# Nanobody substitutions at an Eps15-like 1 interface

A helical glutamine stands out in this site, hydrogen-bonded to the backbone of the starting nanobody's CDR3 and flanked by its nonpolar side chains. The glutamine belongs to the target, epidermal growth factor receptor substrate 15-like 1 from *Paramuricea clavata*, possibly represented here by a single domain. All structures and binding outcomes are computed, not measured.

Target: MAVSNTTTSLSQLSSGHSALYDNYWRQADVTGSGQLGAEDAARFLKRSSLSDSVLHEIWKLANPLGKSHLDKQGFYVALRLIANAQNGKEVSLLHIASPGPAPNLGEMKISSAVPPLAGDSMGWLIQVSPIYS

Starting nanobody: QVQLQESGGGLVQPGGSLRLSCAASGSISDIFLIGWYRQAPGKQREPVAISYIGGTTYYAEPVKGRFTISRDNAQNKVYLQMNSLKPEDTAVYYCWLLEQGQTDESWGQGTQVTVSS

Co-folded model of the target and the binder:
């Protein structure tokens, strides 16, 4: 690969933030099943403080086949998009392989539980998924 | 572990066309994301075009309307048709992909495109 050091954000979806990405995944995937259900995903991603409409767009891009769950890859894609949105950048897959900032969904934790959000944690997900209506 | 090999780069005059090809060592029908990046001398690598598993394509603003990404799933190839080339398009073009279920993308070695009179 003809790559300069300035563009070798480690050719990884986590863009050099692998410990943080893995920690967030472990917080979200409390059962360790490798699949994060839509309710748990919505609750966890809401920690970003992004608006429901932005999170809705992120979910669609991270889950293009419309599944009711995210695997680790989809979750990592969502984290990349969140990081860009939190930094005022366009929510777009175009930059998914570029160097990127760290997402902020709260502190790294050693916990088997996703912190609860208010009862509307599913609101932005319901807008795109009729199976919850 | 899909391996990528680009081809089709070269020297072309402004206003000309080139078609880049990227051969994958395995099936691309289940690839989550596949696309093209480029890096001009002294600049950071930047996205050009992507195609993802649902068939949707995205283009960077400088190339919209001039470049077209396409797939040939039967031959495991991805193409970048580049029309109306400008000197600003001079760069090394890299094919890349993210396999379904992976968190690390794969990159090709790059192919040089030079647009000069």
């Amino acid at each position: 690969m003809a790559v300069s050091n300035t563009t070798t954000s480690l050719s990884q979806l986590s863009s050099g933030h692998s410990a943080l990405y893995d920690n967030y995944w472990r917080q979200a995937d409390v059962t360790g099943s490798g699949q994060l259900g839509a309710e748990d995903a919505a609750r966890f991603l809401k920690r970003s403080s992004l608006s429901d409409s932005v999170l809705h767009e992120i979910w669609k891009l991270a889950n293009p086949l419309g599944k009711s769950h995210l695997d680790k890859q989809g979750f990592y894609v969502a984290l990349r998009l969140i990081a860009n949105a939190q930094n005022g950048k366009e929510v777009s897959l175009l930059h998914i392989a570029s160097p990127g900032p760290a997402p902020n969904l709260g502190e790294m934790k050693i916990s088997s539980a996703v912190p609860p959000l208010a009862g509307d944690s599913m609101g932005w997900l319901i807008q795109v998924s009729p199976i919850y209506s | 572990q899909v391996q990528l090999q680009e081809s089709g780069g070269g020297l072309v005059q402004p206003g000309g066309s080139l078609r880049l090809s990227c051969a994958a060592s395995g099936s691309i029908s289940d690839i989550f994301l596949i696309g093209w990046y480029r890096q001009a001398p002294g600049k950071q690598r930047e996205p050009v075009a992507i195609s993802y598993i649902g068939g949707t394509t995205y283009y960077a603003e400088p190339v919209k309307g001039r470049f077209t990404i396409s797939r040939d799933n039967a031959q495991n190839k991805v193409y970048l048709q580049m029309n109306s080339l400008k000197p600003e398009d001079t760069a090394v073009y890299y094919c890349w992909l993210l396999e379904q279920g992976q968190t690390d993308e794969s990159w090709g070695q790059g192919t040089q495109v030079t647009v000069s009179s």

Numbering is sequential along each chain. Every substitution is in the nanobody, and each variant is built on and compared with the incumbent, the best design so far.

## CDR1 and the CDR3 turn

The variant p.Leu33Gln + p.Gly101Ala is expected to reduce affinity sharply, and no reliable complex emerges. In the incumbent, CDR1 Leu33 lies against target Leu93 and Ile96, while the Gly101 backbone in CDR3 hydrogen-bonds to target Gln73. Either added polarity or a less flexible turn could be responsible.

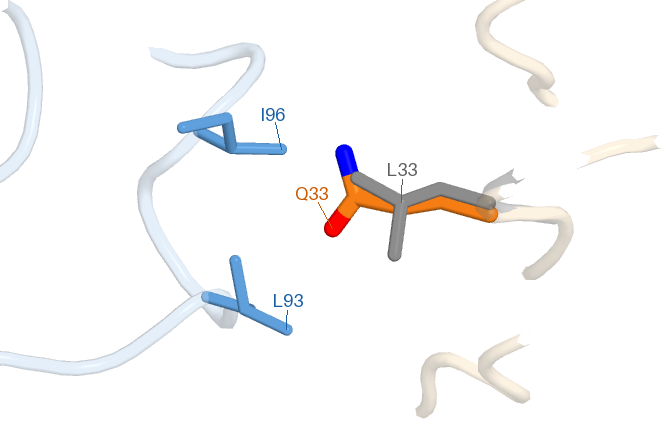
Substitution p.Leu33Gln, overlaid on the incumbent's pose near target Leu93 and Ile96, with the old side chain gray, the new one orange and target residues blue. These views use one predicted model apiece and draw its polar contacts as dashes; some don't hold up in repeat predictions, and the text doesn't count them.

With p.Phe32Asp + p.Thr103Asn, the modelled interface deteriorates badly, leaving the pose uncertain. Phe32 ordinarily covers target Pro64, Gln73 and Val77, a largely nonpolar surface that seems ill suited to a carboxylate. However, Thr103 also changes, and it pairs backbones with target Leu13 and touches target Tyr76.

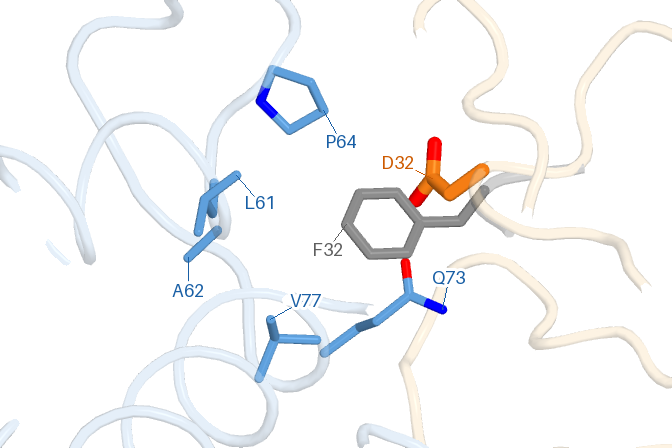
Substitution p.Phe32Asp, overlaid on the incumbent's pose near target Pro64, Gln73 and Val77.

The pair p.Phe32Trp + p.Gly101Tyr gives a far poorer predicted binder with no dependable placement. Both substitutions add bulk around target Gln73, so crowding at either position is plausible.

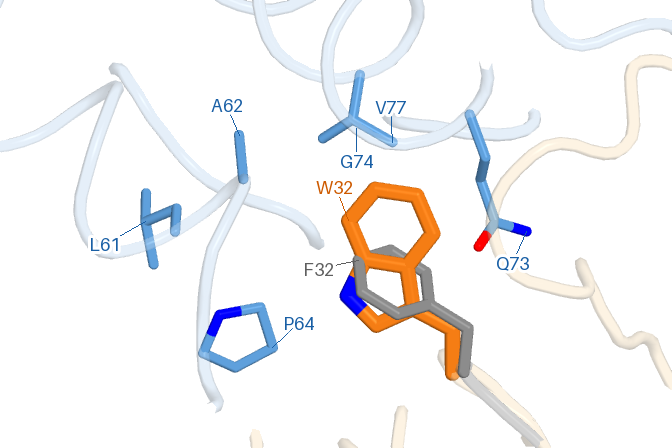
Substitution p.Phe32Trp, overlaid on the incumbent's pose near target Pro64, Gln73 and Val77.

Combining p.Leu33Met + p.Tyr58Arg is expected to hurt greatly, and the binding mode is unresolved. Methionine remains nonpolar but lacks leucine's branching. Arginine puts a charge where the CDR2 Tyr58 ring meets target Leu94. Their effects cannot be separated.

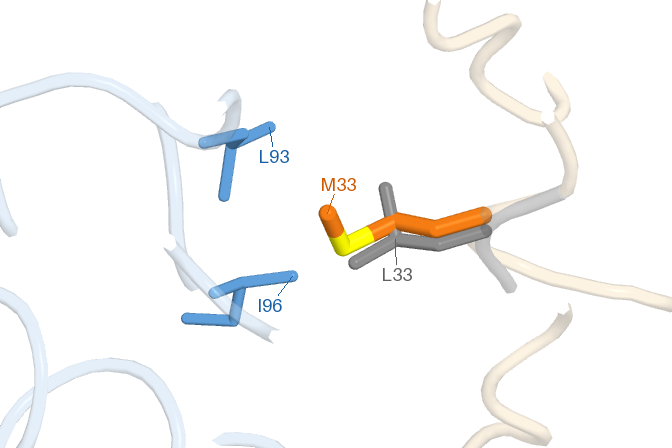
Substitution p.Leu33Met, overlaid on the incumbent's pose near target Leu93 and Ile96.

Predicted affinity falls steeply with p.Gln100Asn + p.Gly101Asn, again without a trustworthy pose. Gln100 only grazes target Gln73, whereas the Gly101 backbone bonds to it. The turn may need glycine's conformational freedom, although each replacement of Gly101 has come with a second substitution.

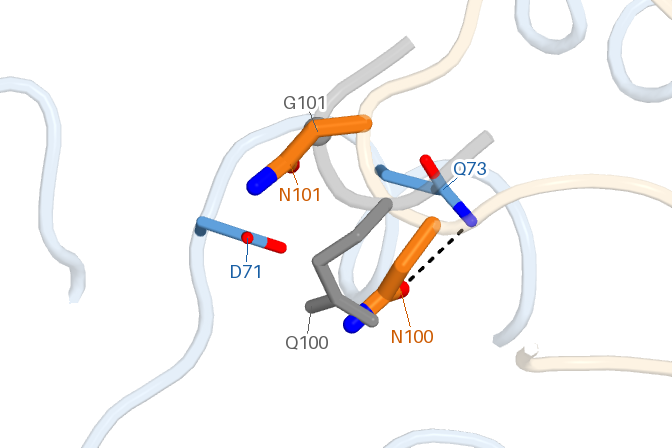
Substitutions p.Gln100Asn + p.Gly101Asn near target Asp71 and Gln73.

Alone, p.Phe32His leaves predicted affinity about level, and the incumbent stays. The smaller, more polar ring keeps target Pro64 but releases Gln73 and Val77. Hydrogen bonds from nanobody Tyr37 to the target Leu94 backbone and from Gly101 to target Gln73 also disappear. These losses do not explain the neutral outcome.

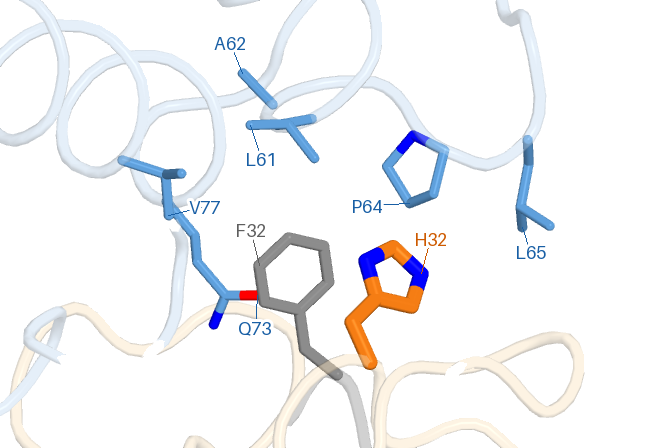
Substitution p.Phe32His near target Pro64, Gln73 and Val77.

At the next position, p.Leu33His is expected to reduce affinity severely, with no credible complex. This substitution isolates position 33. Together with the glutamine and methionine variants, it suggests that target Leu93 and Ile96 favor leucine's branched, nonpolar shape.

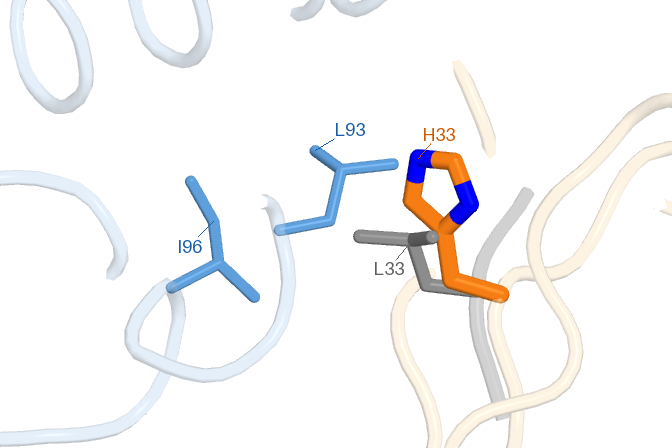
Substitution p.Leu33His, overlaid on the incumbent's pose near target Leu93 and Ile96.

## The CDR3 flanks and the leucine-rich target loop

For p.Leu98Tyr + p.Thr103Phe, the modelled interface deteriorates heavily and the pose cannot be assigned. In CDR3, Leu98 sits against target Leu13 and Gln73, and Thr103 against target Tyr76. Aromatic rings may be too large here, possibly disturbing the Thr103 backbone bond to target Leu13.

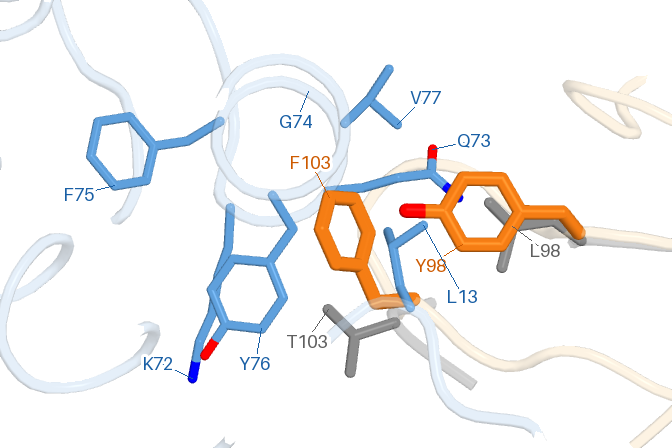
Substitutions p.Leu98Tyr + p.Thr103Phe, overlaid on the incumbent's pose near target Leu13, Gln73 and Tyr76.

The CDR2 substitution p.Ile50Trp yields a much poorer predicted binder whose placement is unreliable. Ile50 rests on target Leu93 and Leu94. Tryptophan is also hydrophobic, so its size and shape are the likelier problem.

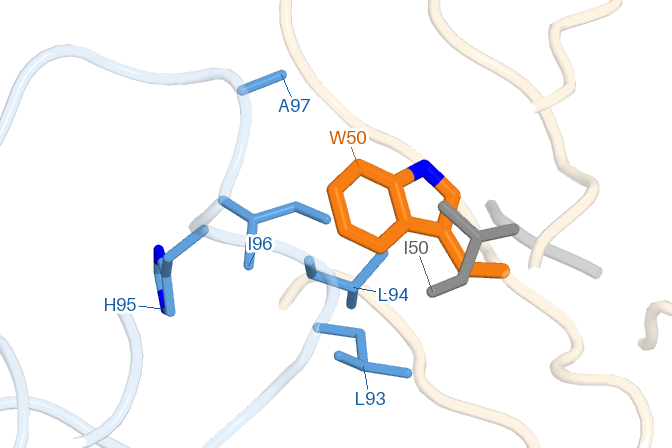
Substitution p.Ile50Trp near target Leu93 and Leu94.

The CDR3 substitution p.Glu105Ile is expected to enhance affinity greatly and becomes the incumbent. Glutamate lay against target Ser11 and Gln12 and hydrogen-bonded to the Gln12 backbone. Isoleucine gives up Gln12, pairs its backbone with target Ser11, and packs against Ser11 and Ala97. A β-branched, nonpolar residue may favor an extended backbone while bridging these two target loops.

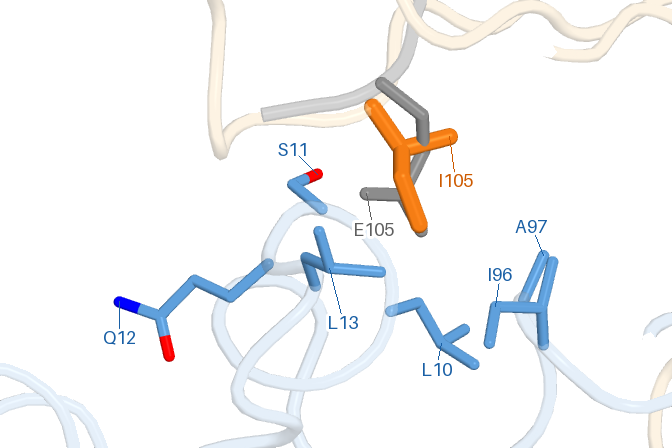
Substitution p.Glu105Ile near target Ser11, Gln12 and Ala97.

## The proline patch and the N-terminal target loop

With p.Phe32Tyr, predicted affinity is essentially unchanged, so phenylalanine is retained. Tyrosine keeps target Pro64, Gln73 and Val77, adds packing on Ala62, and hydrogen-bonds to the Leu61 and Ala62 backbones. The cost of stripping water from its hydroxyl may offset these gains.

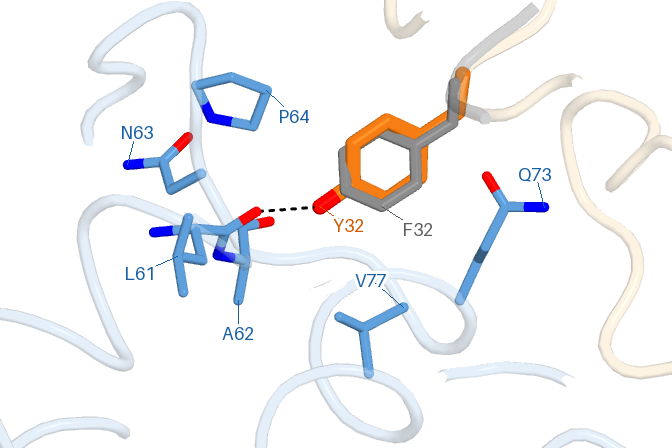
Substitution p.Phe32Tyr near target Leu61, Ala62, Pro64, Gln73 and Val77.

The variant p.Phe32Thr + p.Leu98Tyr is expected to hurt substantially. Threonine loses target Pro64 and Val77 and merely brushes Gln73. Tyr98 keeps target Leu13 but loses Gln73, and framework Trp107 loses a hydrogen bond to the target Leu10 backbone. Thinner packing around Gln73 may explain the decline, though neither substitution is isolated.

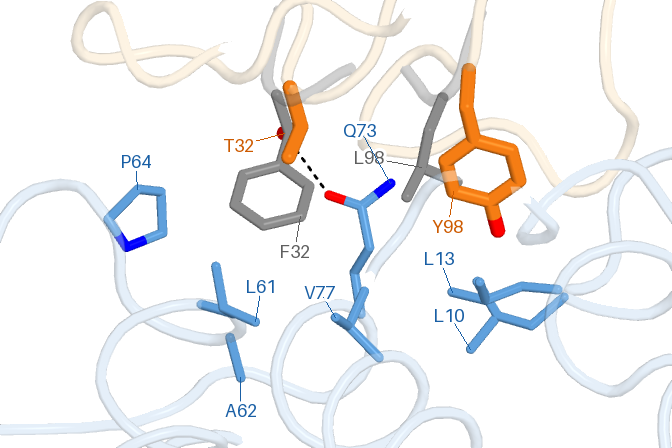
Substitutions p.Phe32Thr + p.Leu98Tyr near target Leu13, Pro64, Gln73 and Val77.

The modelled interface improves with p.Glu99Leu + p.Asp104Ser, and both are carried forward. Position 99 keeps its backbone bond to target Gln73, position 104 stays in marginal contact with target Ser11 and Gln12, and Phe32 loses target Val77. The contacts do not account for the gain. Removing negative charge from CDR3 may contribute.

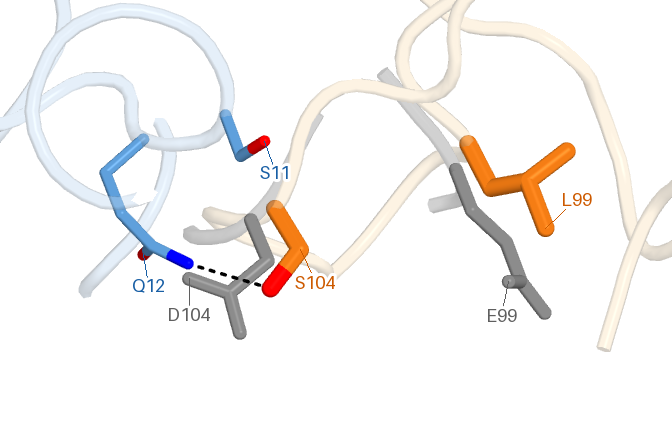
Substitutions p.Glu99Leu + p.Asp104Ser, shown with target Ser11 and Gln12.

The pair p.Tyr59Lys + p.Ile105Val makes little predicted difference and is not adopted. CDR2 position 59 only skims target Leu94 as either residue. Valine loses the packing on target Ser11 and Ala97 but preserves the backbone bond to Ser11, hinting that this bond matters more than side-chain reach.

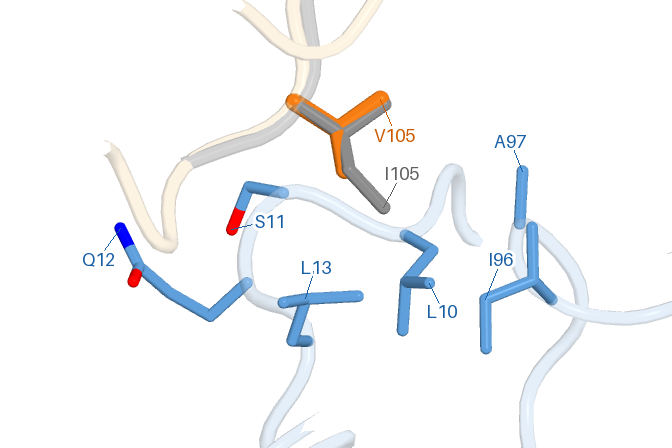
Substitution p.Ile105Val near target Ser11 and Ala97.

In CDR2, p.Tyr52Asn gives a better predicted binder and replaces the incumbent. Tyrosine lay on target Leu61, Pro64 and Leu93, whereas asparagine scarcely reaches Pro64. Nanobody Tyr58 now meets target Leu61, and Trp107 switches its hydrogen bond from the target Leu10 backbone to Ser11. The smaller residue may let the surrounding interface settle.

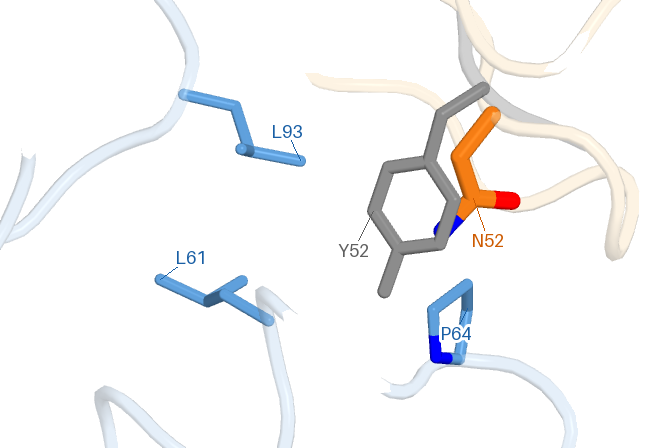
Substitution p.Tyr52Asn near target Leu61, Pro64 and Leu93.

## The whole interface

The best design carries p.Tyr52Asn + p.Glu99Leu + p.Asp104Ser + p.Glu105Ile. It is a far better predicted binder than the starting nanobody, with a confidently modelled interface in which Ser104 hydrogen-bonds to target Gln12.

Final nanobody: QVQLQESGGGLVQPGGSLRLSCAASGSISDIFLIGWYRQAPGKQREPVAISNIGGTTYYAEPVKGRFTISRDNAQNKVYLQMNSLKPEDTAVYYCWLLLQGQTSISWGQGTQVTVSS

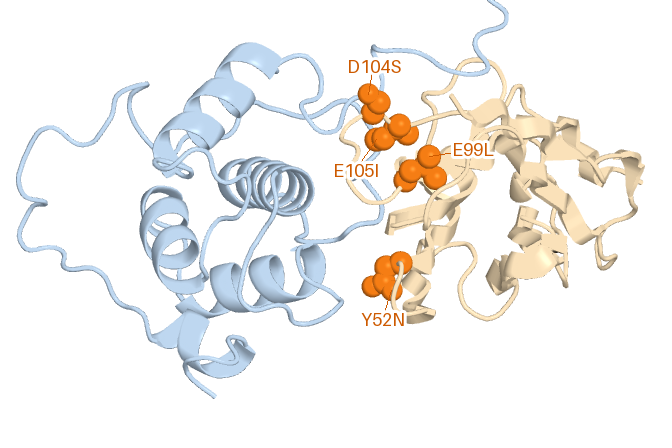
The final complex, with the target pale blue, the nanobody pale orange and side chains that differ from the start as orange spheres.

The predictions favor a binder that combines fitted nonpolar packing with backbone hydrogen bonds. Along the target loop from Leu93 to Ser98, they favor aliphatic Leu33 and Ile50. Nanobody Tyr37, Pro47, Trp96 and Trp107 also contact this loop but were never varied, and Tyr58 was changed only in a pair.

Target Gln73 engages the CDR3 backbone at Leu99, Gly101 and Gln102, and target Leu13 pairs with Thr103. Keeping glycine at 101, leucine at 98 and threonine at 103 is the cautious choice, on evidence from paired substitutions. Beside target Ser11, the predictions favor a β-branched, nonpolar residue at 105, with uncharged residues at 99 and 104 supported jointly. Near target Pro64, position 32 accepts phenylalanine, tyrosine or histidine, while 52 does better with asparagine than tyrosine.

The clearest things to avoid are histidine at 33, tryptophan at 50 and glutamate at 105. Added bulk around target Gln73 is also suspect, and extra contacts alone do not ensure higher predicted affinity.